# Reviewing a minibinder against SsrA-binding protein

An isoleucine on a helix of SsrA-binding protein, from an unclassified Candidatus Omnitrophota bacterium, sits at the center of the site covered by this 94-residue minibinder. All structures and binding outcomes here are computed predictions, and none comes from an experiment.

Target sequence: METKTLATNKRAGLRYEFLDKFEAGIELRGSEVKSLRQSKVDLSDSFVRIDNGEAFIHNLHISPYKQASYENVSPLRIRKILLHKQEIIKLFAKMKQKSLTIIPLSLYFNQTGRVKLNLALAKGRRLYDQREKIKKKEFLARMQKIGVNKRM

Starting binder: GPLTPEERREQENDVELVLQLTEEYVEENPDISEDEALDFLIELILFVLEMYGVSIDVIIEVLEEGIEQIEEEGGSPVFLRAVKRALEKVRKRQ

Predicted structure:
């Protein structure tokens, strides 16, 4: 079976500097899996927290499945992330010593048909650093135009 | 309840991981104090205990007994302070 991407967090790189990337499972209801097959999911405001020795994803939006679900789940319910205990310990230790967060980069079906997340351990970018990046791009674009004109 | 032999071995491996992570933290941050390093270590150990379902009441008992034992044996003053700080924090969570 081929891997199938369901959603990507396209703006994550603007908000965060990625320090490490890793795969995790996610605990889902049957109706949620059906909605995911229709790509009815939004990662853009989601994040992962570690609570009481377990990892949970918050603000992951999965639209309700129209064909009547007996689960009656909220689109934004908190969902358990499936990681090994030692992976959770390592993540907690890094987050404790640094101001880091865990954010999802993508959600996909793997080769065996299971739903997986590609997660990043990440540090928030200050608005200031983003402003400087934009200024540098604008400056470089002007210099390239000046260079072309001088050749002509 | 009491741990199985497999669970006990896993917990021992997790404690060894905690010690390794603490050593790495100290190496990467040479300016941190001994108090900060011990607070980090103890917080990770308590996190592991919580992962294994150890209740807050049991955690408090373990810390209280540890303090008594350190005081009786004349243990490290800096370690004793760190354990006392951890106990204070855990009691606030009740």
């Amino acid at each position: 079976m081929e891997t199938k991407t369901l959603a990507t967090n396209k703006r994550a790189g603007l908000r965060y500097e990625f320090l490490d990337k890793f795969e995790a499972g996610i605990e889902l209801r049957g109706s949620e899996v059906k909605s995911l097959r229709q790509s009815k999911v939004d990662l853009s405001d989601s994040f992962v927290r570690i609570d009481n020795g377990e990892a949970f994803i918050h603000n992951l939006h999965i639209s309700p499945y129209k064909q009547a679900s007996y689960e009656n789940v909220s689109p934004l319910r908190i969902r358990k992330i499936l990681l090994h205990k030692q992976e959770i310990i390592k993540l907690f230790a890094k987050m404790k010593q640094k101001s880091l967060t865990i954010i999802p980069l993508s959600l996909y079906f793997n080769q065996t048909g299971r739903v997986k997340l590609n997660l990043a351990l990440a540090k928030g970018r200050r608005l200031y650093d983003q402003r400087e990046k934009i200024k540098k791009k604008e400056f470089l674009a002007r210099m390239q135009k000046i260079g072309v004109n001088k050749r002509m | 309840g009491p741990l199985t032999p497999e669970e006990r071995r896993e917990q021992e491996n997790d404690v060894e991981l905690v010690l390794q992570l603490t050593e790495e933290y100290v190496e990467e941050n040479p300016d941190i104090s001994e108090d900060e390093a011990l607070d980090f270590l103890i917080e990770l150990i308590l996190f592991v205990l919580e992962m294994y379902g150890v209740s807050i009441d049991v955690i408090i008992e373990v810390l209280e007994e540890g303090i008594e034992q350190i005081e009786e044996e004349g243990g490290s003053p800096v370690f004793l302070r760190a354990v006392k700080r951890a106990l204070e924090k855990v009691r606030k969570r009740q």

That isoleucine, target I89, forms a nonpolar patch with I88, F92 and A93, bordered by K85, Q86, K90, K96 and Q97. Strand residue I50 and loop residues N52 and G53 of the target lie alongside. The binder meets this surface with its first two helices. Each round modifies the incumbent, the best design so far, and is judged against it.

## Round 1: F47->Y

With F47->Y in binder helix 2, predicted binding is weaker. The phenylalanine lies against target I50, G53, I88, I89 and F92, whereas the tyrosine variant cannot be placed reliably. Its added hydroxyl may be hard to accommodate in such nonpolar surroundings.

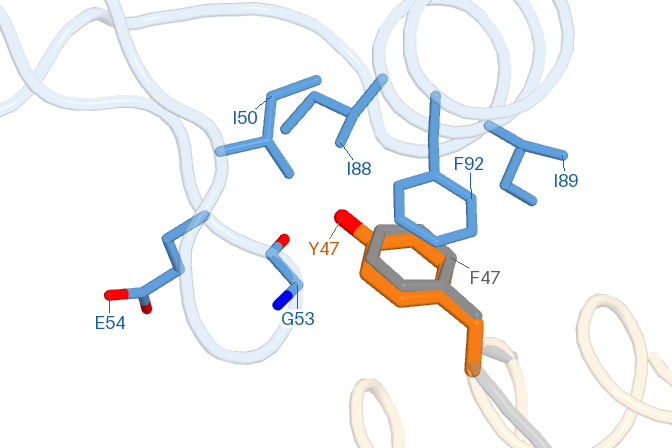
F47->Y overlaid on the earlier pose, with the old side chain gray, the new one orange, and target I50, G53, E54, I88, I89 and F92 blue. Throughout, dashed lines are the polar contacts of just the one model drawn; some don't hold up in repeat predictions, and the text doesn't count them.

## Round 2: Y52->N

Y52->N in helix 2 is strongly disfavored by the calculation. The tyrosine only grazes target K85, yet with asparagine the binder's position becomes uncertain. So light a contact does not explain so large a loss.

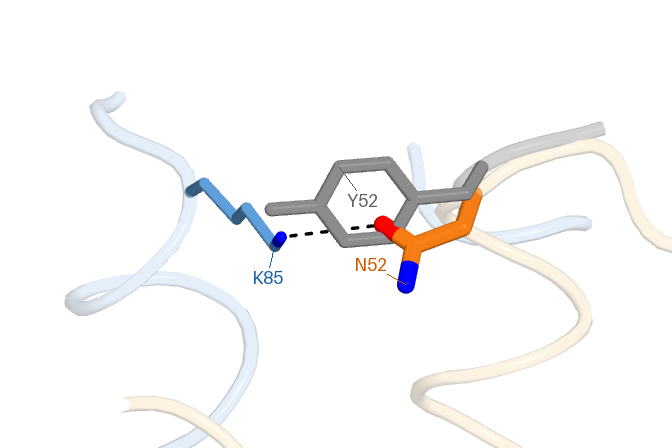
Binder Y52->N beside target K85.

## Round 3: V18->Y

The helix 1 change V18->Y makes predicted binding much weaker. Valine just reaches target I89, and the variant yields no dependable arrangement. An aromatic ring may be too bulky this close to the center of the site.

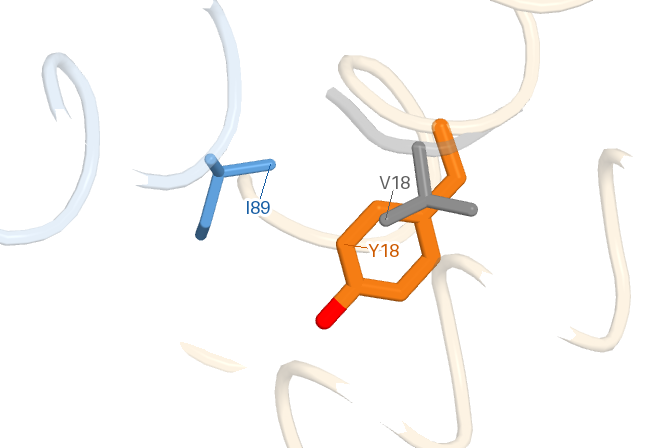
Binder V18->Y with target I89.

## Round 4: F47->L

With F47->L, the modelled interaction gets much stronger, and this variant becomes the incumbent. Leucine keeps target I89 and F92 while giving up I50, G53 and I88. Elsewhere, binder E50 settles against target N52, binder Y52 meets target K85, and binder R93 hydrogen-bonds to target N52; binder E43 draws back from target K96. A smaller side chain that is still hydrophobic plausibly lets helix 2 seat better.

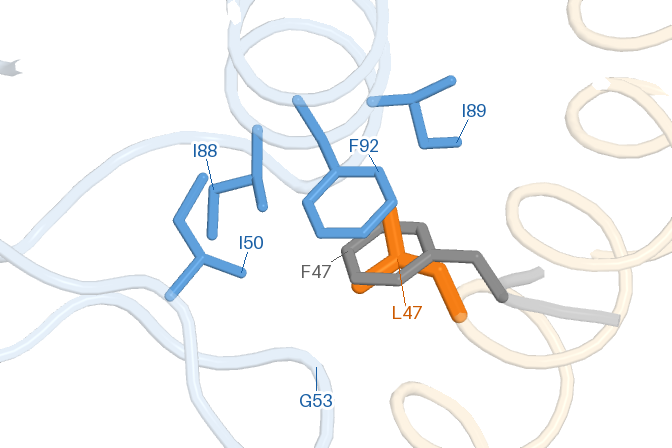
Binder F47->L among target I50, G53, I88, I89 and F92.

## Round 5: E43->R, V48->Y and E50->A

Together, E43->R, V48->Y and E50->A in helix 2 sharply reduce predicted binding. In the incumbent, these positions respectively brush target F92 and K96, cover I89, and rest against N52. The variant has no trustworthy placement. Crowding at target I89 or repulsion from K96 could contribute, but the effects cannot be separated.

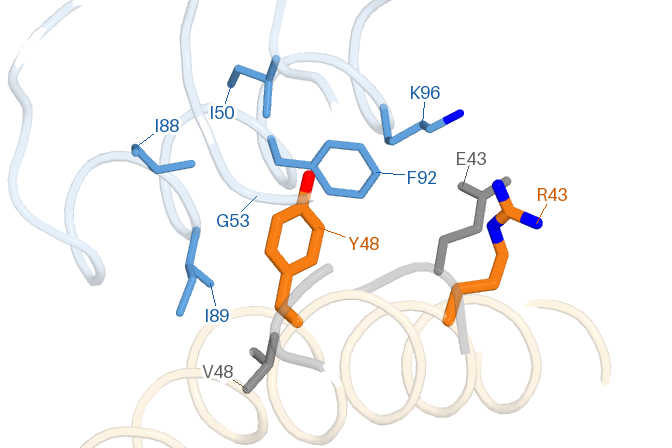
Binder V48->Y and E43->R with target I50, G53, I88, I89, F92 and K96.

## Round 6: F40->R, E43->D and R93->Y

The set F40->R, E43->D and R93->Y is computed to be highly unfavorable. Beforehand, F40 in binder helix 2 covers target A93, K96 and Q97, with E43 at the margin, and R93 in binder helix 4 hydrogen-bonds to target N52. The new contacts are uncertain. Replacing an aromatic ring with a positive charge beside a lysine is a plausible cause, though it is not tested alone.

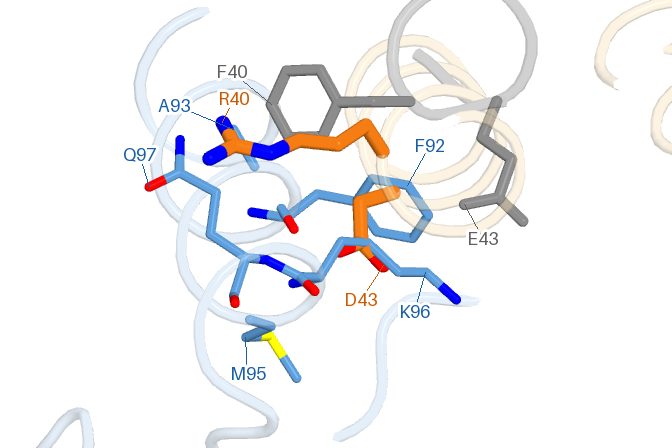
Binder F40->R and E43->D superimposed on the earlier pose, with target F92, A93, M95, K96 and Q97.

## Round 7: K89->E

Predicted binding is improved by K89->E in binder helix 4, and the change is carried forward. Neither side chain holds a steady contact with the target. Binder L21 gains packing against target I89 and A93, while binder R93 loses its hydrogen bond to target N52. Extra negative charge may suit this lysine-rich target, but the effect appears indirect.

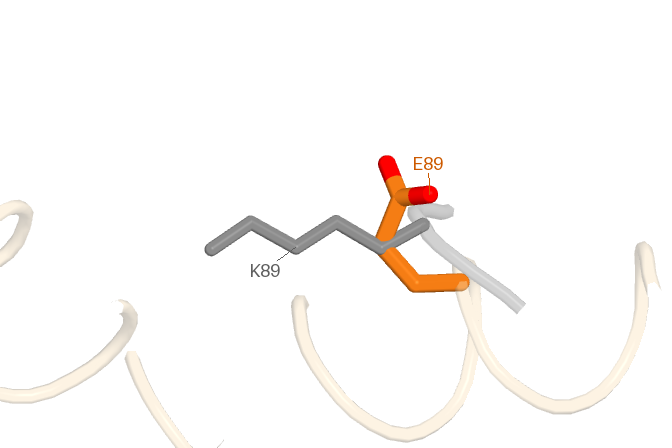
Binder K89->E, with the old binder laid onto the new pose and no target residue near enough to draw.

## Round 8: Y25->G

The modelled interaction gets weaker with Y25->G in helix 1. The ring's packing against target Q97 gives way to a backbone hydrogen bond. Binder E28 gains a salt bridge to target K98 and binder E43 meets target F92, but binder D14 and V48 both lose target I89. Gains at the rim seem not to repay losses at the center, and glycine may also loosen the helix.

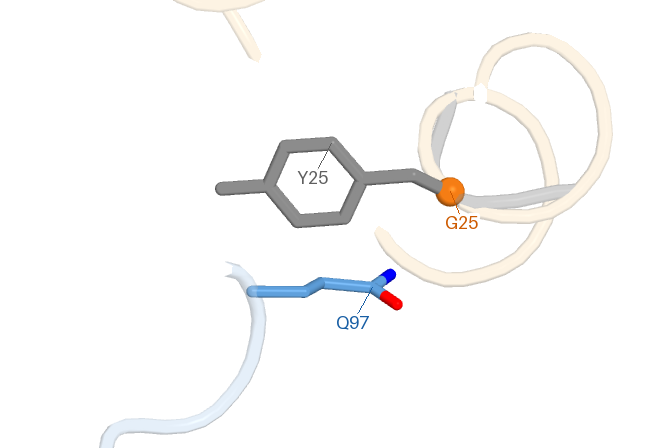
Binder Y25->G near target Q97, with the old binder laid onto the new pose.

## Round 9: Y52->W

Y52->W leaves predicted binding much weaker. Tyrosine lies against target K85 in the incumbent, whereas tryptophan only skims it. The larger ring may fit poorly in this particular arrangement of the two proteins.

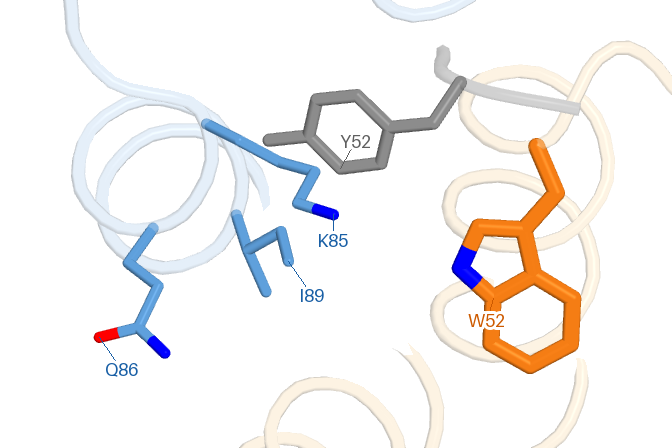
Binder Y52->W with target K85, Q86 and I89.

## Round 10: L17->I, L21->F and L47->A

The calculation strongly disfavors L17->I, L21->F and L47->A in combination. All three leucines contact target I89, with L17 also reaching target Q86 and K90, L21 reaching K90 and A93, and L47 reaching F92. No reliable complex emerges for the variant. Altering branching, adding bulk and shortening a side chain at once probably spoils the central fit, though no single change can be blamed.

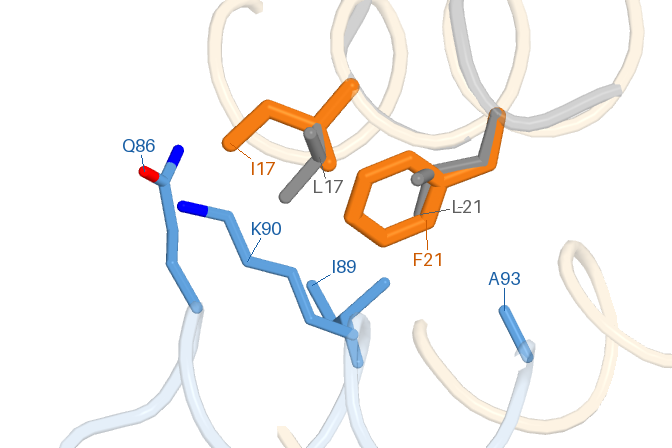
Binder L21->F and L17->I overlaid on the earlier pose, with target Q86, I89, K90 and A93.

## Round 11: N13->W, E43->W and L47->S

Predicted binding is greatly reduced by N13->W, E43->W and L47->S. Binder N13 lightly touches target Q86, as binder E43 does F92 and K96, while binder L47 sits against I89 and F92. The variant's placement is unresolved. A polar serine on the nonpolar patch could be responsible, as could bulky rings at its edges.

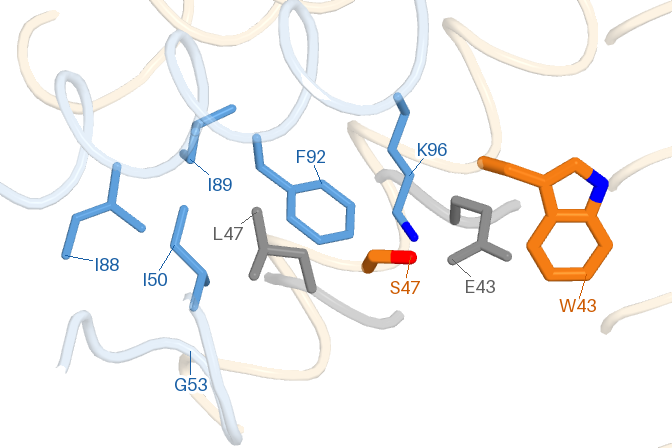
Binder L47->S and E43->W overlaid on the earlier pose, with target I50, G53, I88, I89, F92 and K96.

## Round 12: L17->M

L17->M in helix 1 is computed to be very unfavorable. Methionine reaches the same target residues as leucine, Q86, I89 and K90, but binder V48 loses its contact with I89. The longer, more flexible chain may disturb neighboring packing, although the contacts only partly account for the size of the loss.

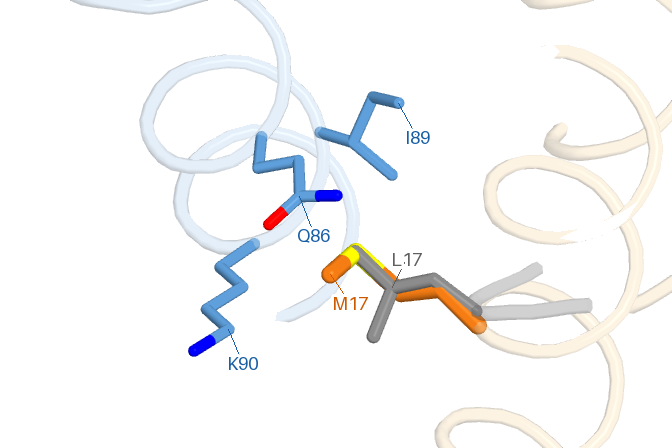
Binder L17->M against target Q86, I89 and K90.

## Round 13: E43->L, L47->F and E50->R

With E43->L, L47->F and E50->R, the modelled interaction gets much weaker. The new leucine lies against target F92 and K96, phenylalanine regains target I50, G53 and I88, and arginine hydrogen-bonds to target N52 as the binder shifts. The result agrees with the preference for leucine in round 4, without isolating it, and shows that broader contact need not mean a better fit.

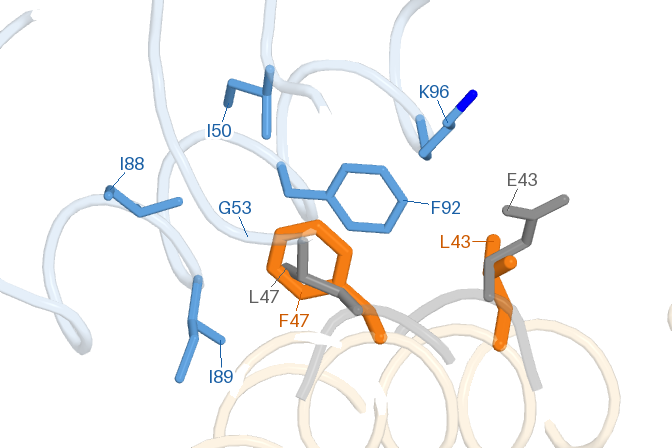
Binder L47->F and E43->L with target I50, G53, I88, I89, F92 and K96.

## Round 14: M51->K

M51->K in helix 2 is disfavored by the calculation. Methionine spans target G53, K85, I88 and I89; lysine instead rests against target N52 and hydrogen-bonds to it. Binder D14 also loses its packing with target I89. The charged side chain apparently trades useful hydrophobic cover for a less valuable polar contact.

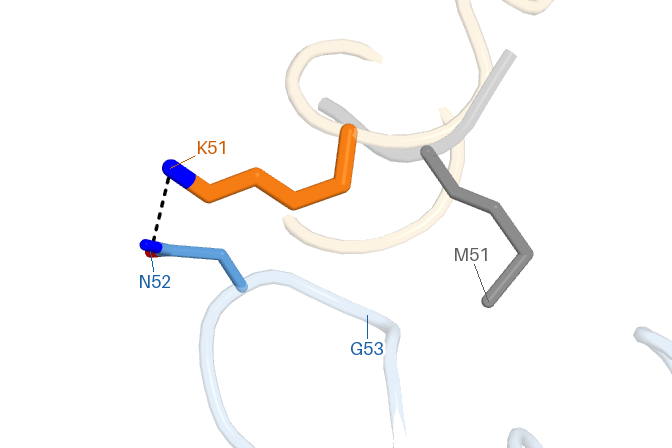
Binder M51->K near target N52 and G53, with the old binder laid onto the new pose.

## Round 15: Q11->L, E43->D and Y52->W

Predicted binding is much stronger with Q11->L, E43->D and Y52->W, and all three enter the incumbent. Position 11 in helix 1 has no steady target contact before or after, and position 43 still only brushes target F92 and K96. The binder shifts, its W52 lies against target K85, and its N13 gains a backbone hydrogen bond to target Q86.

Tryptophan alone is strongly disfavored in round 9, so its fit seems to depend on the accompanying changes, perhaps through the shifted pose. The credit belongs to the combination.

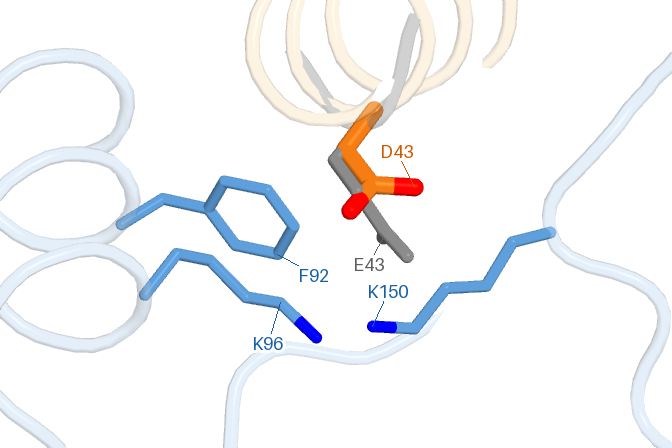
Binder E43->D with target F92, K96 and K150, the old binder laid onto the new pose.

## Round 16: L46->F

L46->F in helix 2 leaves predicted binding essentially unchanged, so the incumbent stays. Neither residue contacts the target consistently, which suggests the larger ring has little to engage.

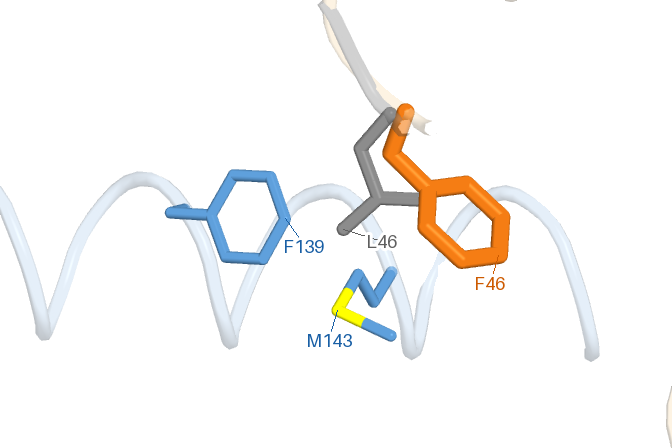
Binder L46->F with target F139 and M143, the old binder laid onto the new pose.

## Round 17: E28->I

The calculation is about neutral on E28->I in helix 1, and the change is not kept. Glutamate just reaches target Q97, while isoleucine makes no lasting contact. That marginal touch appears dispensable.

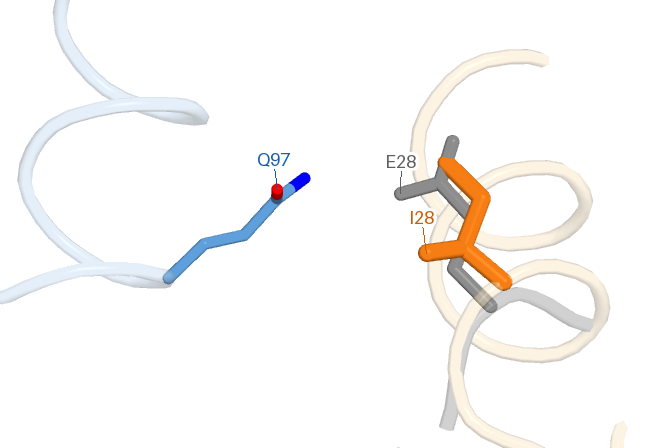
Binder E28->I near target Q97.

## Round 18: D39->R

With D39->R in helix 2, the modelled interaction is about the same, and the incumbent stands. Neither side chain steadily engages the target, which may be why reversing the charge matters little.

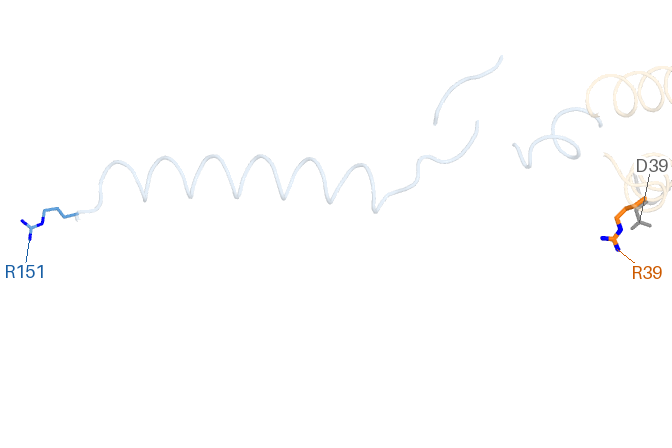
Binder D39->R with target R151.

## The design with Q11->L, E43->D, F47->L, Y52->W and K89->E

The best design overall is the incumbent from round 15, which also carries the changes from rounds 4 and 7. Its predicted binding is much stronger than that of the starting binder, and its interface is modelled with confidence.

Final binder: GPLTPEERRELENDVELVLQLTEEYVEENPDISEDEALDFLIDLILLVLEMWGVSIDVIIEVLEEGIEQIEEEGGSPVFLRAVKRALEEVRKRQ

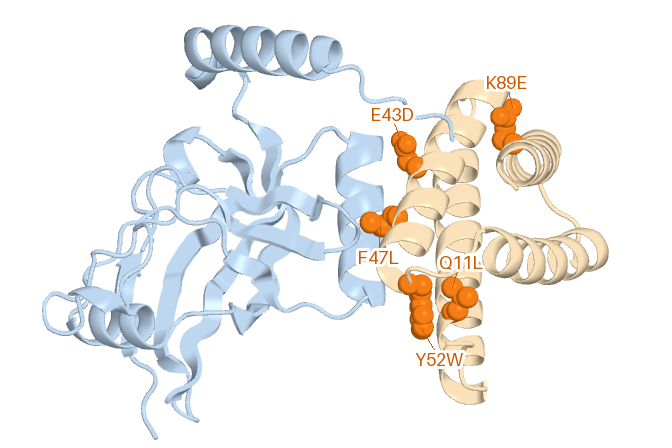
The whole final complex, with the target pale blue, the binder pale orange and side chains that differ from the start as orange spheres.

The predictions favor closely fitted aliphatic side chains around target I89, F92 and A93, supplied by binder L17, L21, L44, L47, V48 and M51. Single changes support leucine over phenylalanine at binder position 47, leucine over methionine at 17, and methionine over lysine at 51.

Around this center, the favored design sets aromatic rings against long polar side chains: binder Y25 at target Q97, F40 at target K96 and Q97, and W52 at target K85. That tryptophan is favored only alongside Q11->L and E43->D, so the three are best kept together. Binder N13 and D14 provide hydrogen bonds to target Q86, and binder E50 rests against target N52. Away from the interface, glutamate is preferred to lysine at binder position 89, while the changes tried at 28, 39 and 46 make little difference.

The calculations argue against tyrosine at binder positions 18 and 47, against removing the rings at 25 and 52, and against trading packing around target I89 for polar contacts at the rim.